# Fitting a minibinder to a formamidopyrimidine-DNA glycosylase domain

Target sequence: MPEGPSILHLRSELLPFKNKIVKKAGGYGPMPTKWINGKRLLDISTWGKHLLLVFPNGTVRVHLGLFGEVIINERKKINRSFFLEFAKDEINGYVVGAEKLKASPEEVYDWRVDILSKDFDADYIKI

Starting design: MSLEEMMEKMIEGFMEFMDEYQKYIYNQMKRKGLADSPEAKEKAMELLSNIEKSFMKALEEMANQ

The target is a Chitinophagales protein containing a formamidopyrimidine-DNA glycosylase catalytic domain. The 65-residue binder meets it with two helices. Helix 1 lies against the target's Pro30, Leu66 and Phe67, while helix 2 runs from the target's Phe67 and Glu69 past Val95 and Ile78 to Tyr28.

All structures and binding effects here are computed, not measured. Each candidate carries one or more binder replacements and is compared with the reference, the best design so far.

## The face around the target's Tyr28

What happens with S49E in helix 2?

Prediction: The modelled interaction gets much weaker. The binder's Ser49 hydrogen-bonds to the target's Tyr28 and rests against Ile78. With glutamate, the candidate has no reliable pose, so its contacts cannot be read. A longer, charged side chain may simply not fit here.

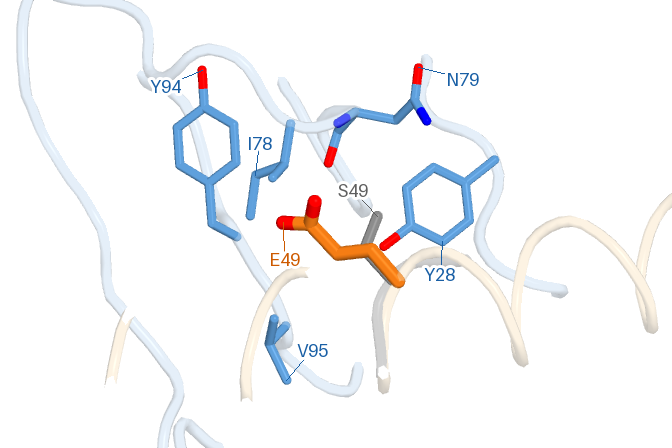
S49E, overlaid on the earlier design's pose near target Tyr28 and Ile78, with the old side chain gray, the new one orange and target residues blue. Throughout, dashed lines are the polar contacts of just the one model drawn; the description keeps to bonds found in a majority of the models.

How does E52Q, one turn further along, fare?

Prediction: It is predicted to stabilize the complex and becomes the reference. Both side chains lie against the target's Tyr28, so the gain may come from removing a negative charge beside that ring. Nearby, binder Lys53 gains contact with target Asn79, while binder Ser49 loses touch with Ile78.

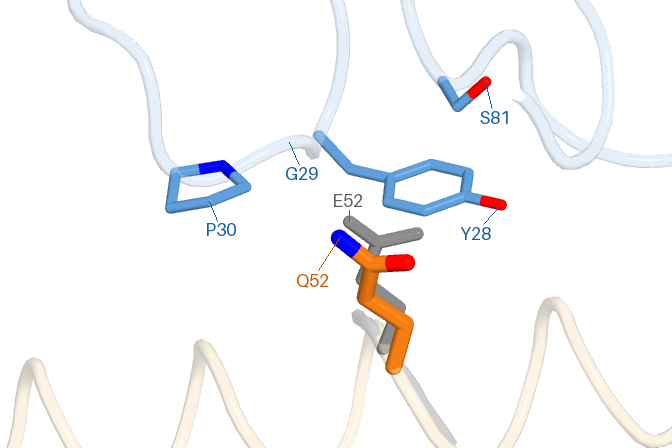
E52Q beside target Tyr28, Gly29 and Pro30.

What does K23M/K53Q do, with a replacement in each helix?

Prediction: The modelled interaction gets stronger, and both are carried forward. The binder's Met23 touches target Leu66 as lysine did, and its Gln53 keeps the contact with target Tyr28 and the hydrogen bond to Asn79. Methionine is a natural partner for leucine, but the contacts change little and neither replacement can be credited alone.

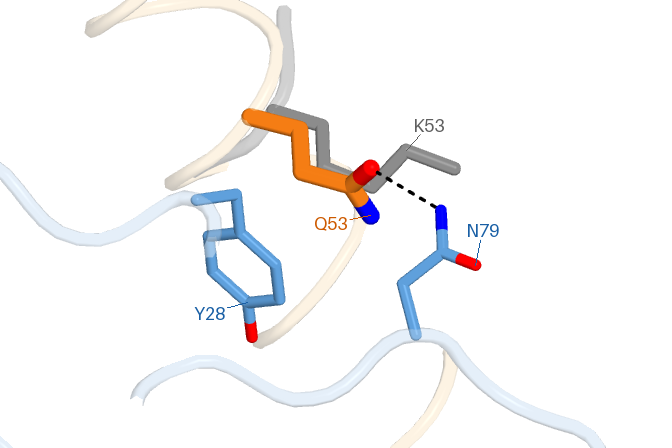
K53Q beside target Tyr28 and Asn79.

## Helix 1 and the connecting loop

What is the effect of Q22F in helix 1?

Prediction: It is predicted to be strongly deleterious. The binder's Gln22 hydrogen-bonds to the backbone of target Leu66 and Phe67. Phenylalanine touches Phe67 and Val95 but cannot make those bonds, probably leaving polar backbone groups without a partner. A new salt bridge from binder Glu42 to target Lys76 does not rescue the candidate.

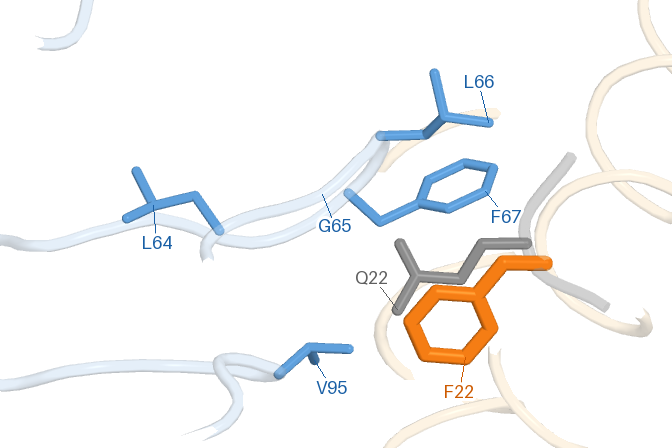
Q22F near target Leu66, Phe67 and Val95.

And M15R, earlier in the same helix?

Prediction: This replacement is predicted to be beneficial and joins the reference. The binder's Met15 only grazes target Pro30 and Gly97, and arginine makes no consistent contact in this model, so local contacts do not explain the gain. On helix 2, binder Ser49 regains target Ile78, and binder Gln52 adds a hydrogen bond to Tyr28 and contact with Val95.

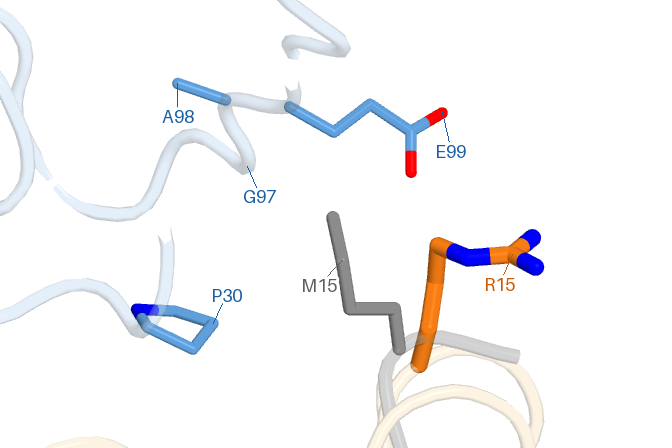
M15R near target Pro30, Gly97 and Glu99.

What about A35F, in the loop between the helices?

Prediction: The replacement is predicted to be neutral and is not kept. The binder's Ala35 just brushes target Met1 and Pro2, whereas phenylalanine settles against Met1. Extra contact at this edge of the site appears to add little.

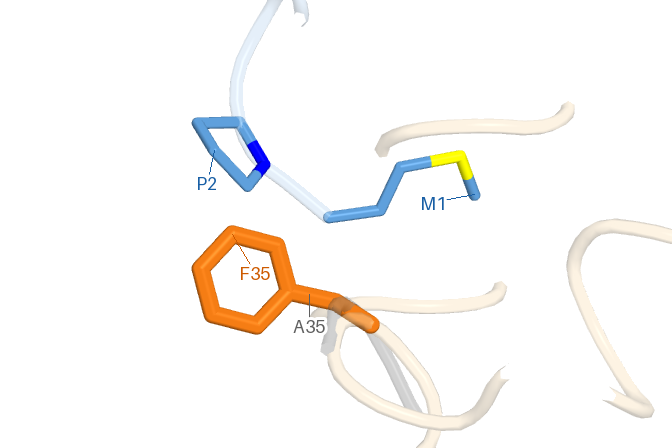
A35F beside target Met1 and Pro2.

## Helix 2 and the neighbouring Gln22

How does the complex respond to L48M/Q53E?

Prediction: The pair is predicted to destabilize it, so the reference stands. The binder's Met48 keeps leucine's contacts with target Phe67 and Val95, and its Glu53 keeps glutamine's with Tyr28 and Asn79. Elsewhere, hydrogen bonds from binder Asp19 to target His63 and from binder Gln22 to the Phe67 backbone disappear. Either the more flexible methionine or the added charge could be responsible.

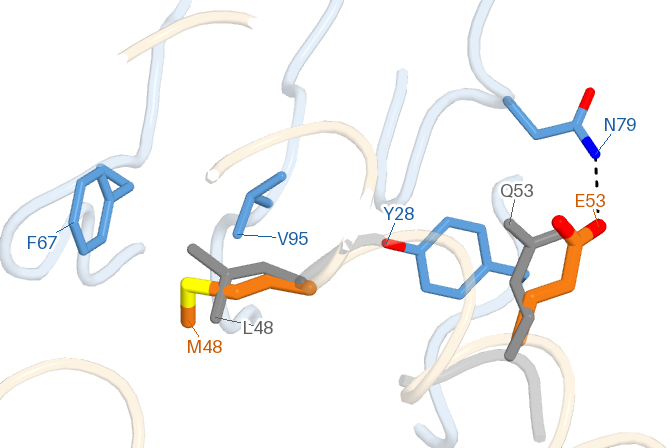
L48M/Q53E with target Tyr28, Phe67, Asn79 and Val95.

What follows from shortening a side chain with Q52S?

Prediction: The modelled interaction is about as strong as before, and glutamine stays. The binder's Ser52 still touches target Tyr28 but gives up the hydrogen bond to it and the contact with Val95. Those interactions seem dispensable, which fits the idea that the earlier gain came from removing glutamate's charge. The Asp19 and Gln22 bonds lost in the previous candidate vanish here too, so their loss alone is unlikely to explain that result.

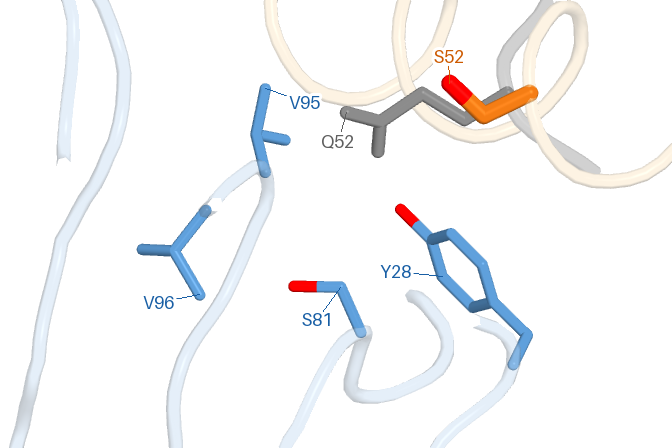
Q52S near target Tyr28 and Val95.

Where does Q22H/S49D lead?

Prediction: It is predicted to destabilize the complex severely and is set aside. The binder's His22 preserves the hydrogen bonds to the backbone of target Leu66 and Phe67, and its Asp49 still bonds to Tyr28. However, helix 2 loses packing against target Glu69 and Tyr94, and binder Glu46 leaves Ile78. Keeping hydrogen bonds is evidently not enough. Aspartate's charge or histidine's shape may be at fault, but this pair cannot separate them.

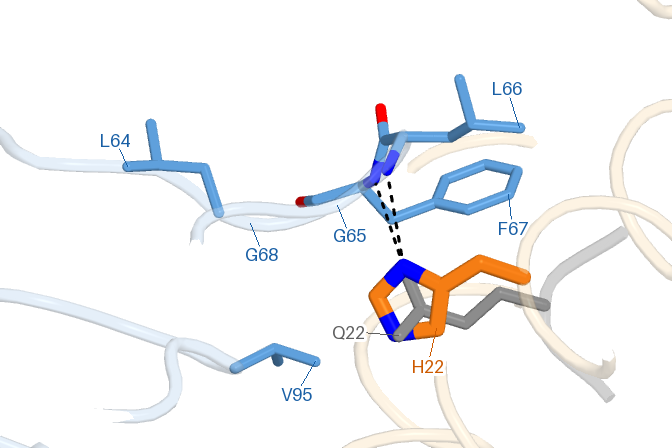
Q22H beside target Leu66 and Phe67.

What comes of E46R/S49Q?

Prediction: The modelled interaction weakens sharply, leaving the reference unchanged. The binder's Glu46 rests on target Ile78, which arginine hardly reaches. Binder Gln49 trades serine's hydrogen bond to target Tyr28 for one to the Asn79 backbone, while touching Tyr28 and Ile78. Arginine may share the blame, but every larger residue tried at position 49, charged or not, appears in a much poorer candidate, suggesting limited room.

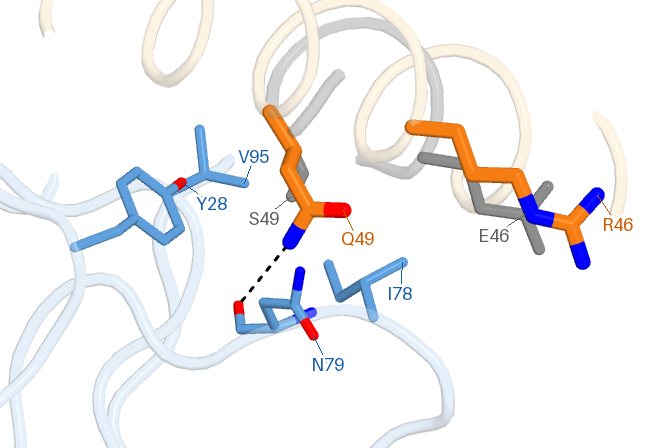
E46R/S49Q near target Tyr28, Ile78 and Asn79.

How does Q52M/M56S affect the far end of helix 2?

Prediction: The pair is predicted to be beneficial and forms the new reference. The binder's Met52 lies against target Tyr28 and Val95, without glutamine's hydrogen bond. At binder position 56, methionine's packing against target Tyr28, Gly29 and Pro30 gives way to a serine hydrogen bond to the Tyr28 backbone, and binder Leu59 now reaches Pro30. A nonpolar residue at 52 and a small polar one at 56 may let the helix sit better, though their separate effects are unknown.

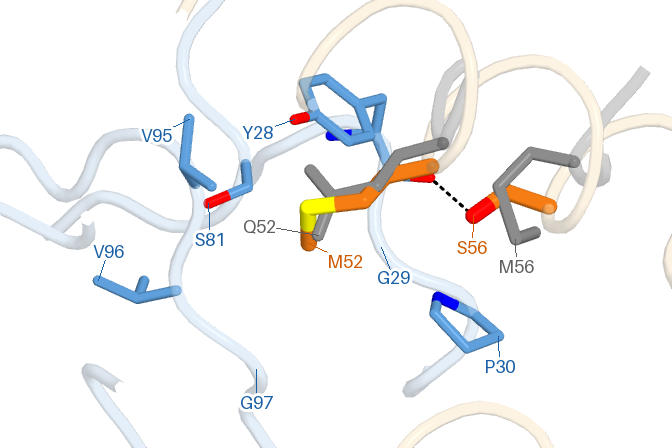
Q52M/M56S with target Tyr28, Gly29, Pro30 and Val95.

## Around the target's Phe67 and His63

What does Q22I do beside the target's Leu66 and Phe67?

Prediction: A large destabilization is predicted, and glutamine is retained. The binder's Ile22 touches both residues but cannot hydrogen-bond to their backbone. Contacts from binder Asp19 to target His63 and from binder Leu59 to target Pro30 also go. As with phenylalanine, nonpolar contact seems a poor substitute for glutamine's amide.

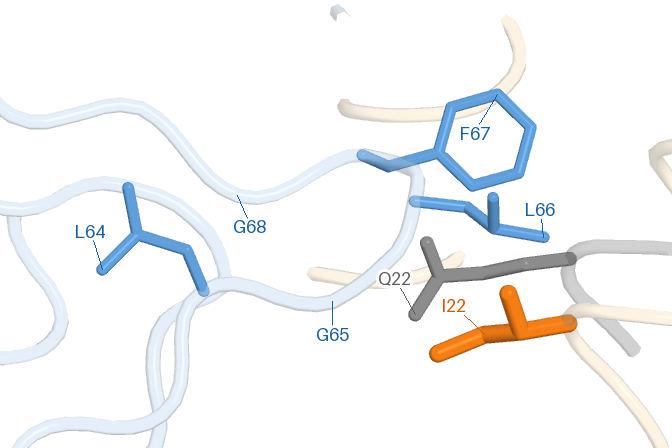
Q22I beside target Leu66 and Phe67.

What changes with A44V in helix 2?

Prediction: The replacement is predicted to be neutral, so alanine stays. The binder's Val44 touches target Phe67 just as alanine does, while binder Lys41 and Met45 lose contact with that ring. The extra bulk may merely redistribute the packing.

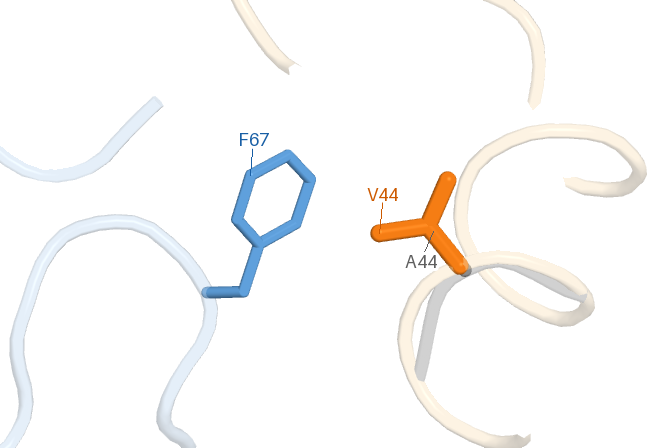
A44V beside target Phe67.

How does R15Y compare, back in helix 1?

Prediction: The modelled interaction is essentially unchanged, and the reference holds. In the current reference, the binder's Arg15 touches target His63 and forms a salt bridge with Glu99, but also sits near the positively charged Arg61. Tyrosine instead lies against target Gly97 and Glu99. Losing an attraction and a repulsion together may roughly cancel out.

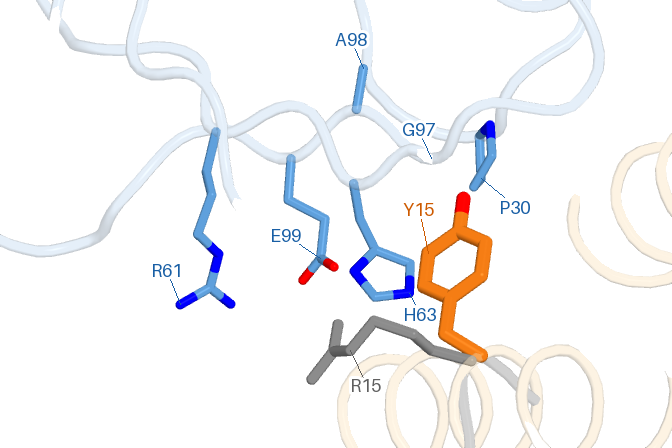
R15Y near target Arg61, His63, Gly97 and Glu99.

And R15I at the same position?

Prediction: It too is predicted to be neutral and is not adopted. The binder's Ile15 touches target His63 and Glu99 without arginine's charge interactions. Since three quite different side chains fare alike, the salt bridge appears optional, and arginine's earlier advantage over methionine remains unexplained.

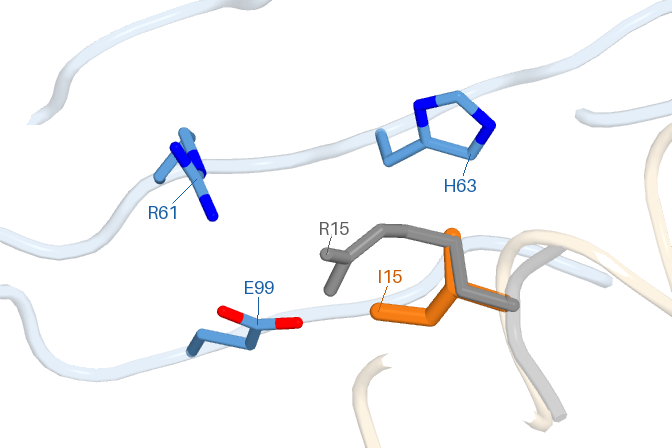
R15I near target Arg61, His63 and Glu99.

What is the result of Y26V/Q53I?

Prediction: The pair is predicted to be deleterious and is dropped. The binder's Val26 keeps tyrosine's contact with target Phe67 and adds Leu66, but offers a smaller surface. Binder Ile53 stays against target Tyr28 and loses the hydrogen bond to Asn79, while binder Met45 loses target Tyr94. The missing ring, the missing bond or both could account for the decline.

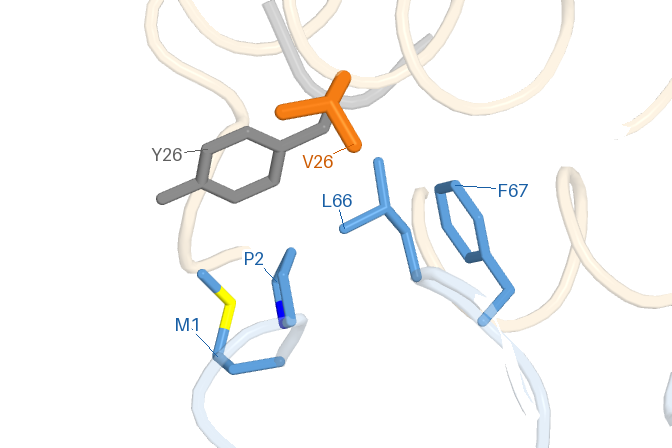
Y26V near target Leu66 and Phe67.

## The interface as a whole

The best design carries M15R/K23M/E52M/K53Q/M56S. Its modelled interaction is much stronger than the starting design's, and its interface is predicted with confidence.

Final design: MSLEEMMEKMIEGFREFMDEYQMYIYNQMKRKGLADSPEAKEKAMELLSNIMQSFSKALEEMANQ

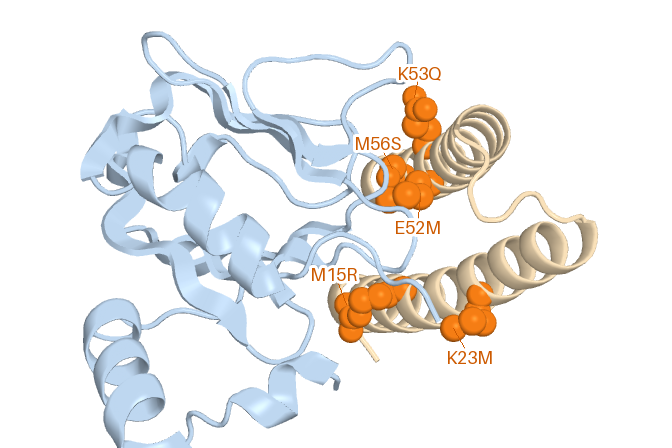
The whole final complex, with the target pale blue, the binder pale orange and side chains that differ from the start as orange spheres.

The predictions favor a largely nonpolar cradle for the target's Phe67, formed by binder Ile25, Tyr26, Met29, Ala44, Met45 and Leu48, with Met23 against target Leu66 and a salt bridge from binder Lys41 to target Glu69. Several of these positions are never varied, so their roles rest on modelled contacts alone.

The clearest preferences are polar. Binder position 22 favors glutamine, which bonds to the backbone of target Leu66 and Phe67, and position 49 favors a small serine, which bonds to target Tyr28. Further along helix 2, the predictions favor an uncharged residue at 52, best as methionine paired with Ser56, and glutamine at 53 facing target Asn79, although 53 is only ever changed alongside another position.

Binder position 15 accepts arginine, tyrosine or isoleucine, and extra bulk at 35 or 44 brings no predicted gain. The choices to avoid are nonpolar side chains at 22, larger ones at 49, and probably negative charge at 49, 52 and 53, beside the target's Tyr28.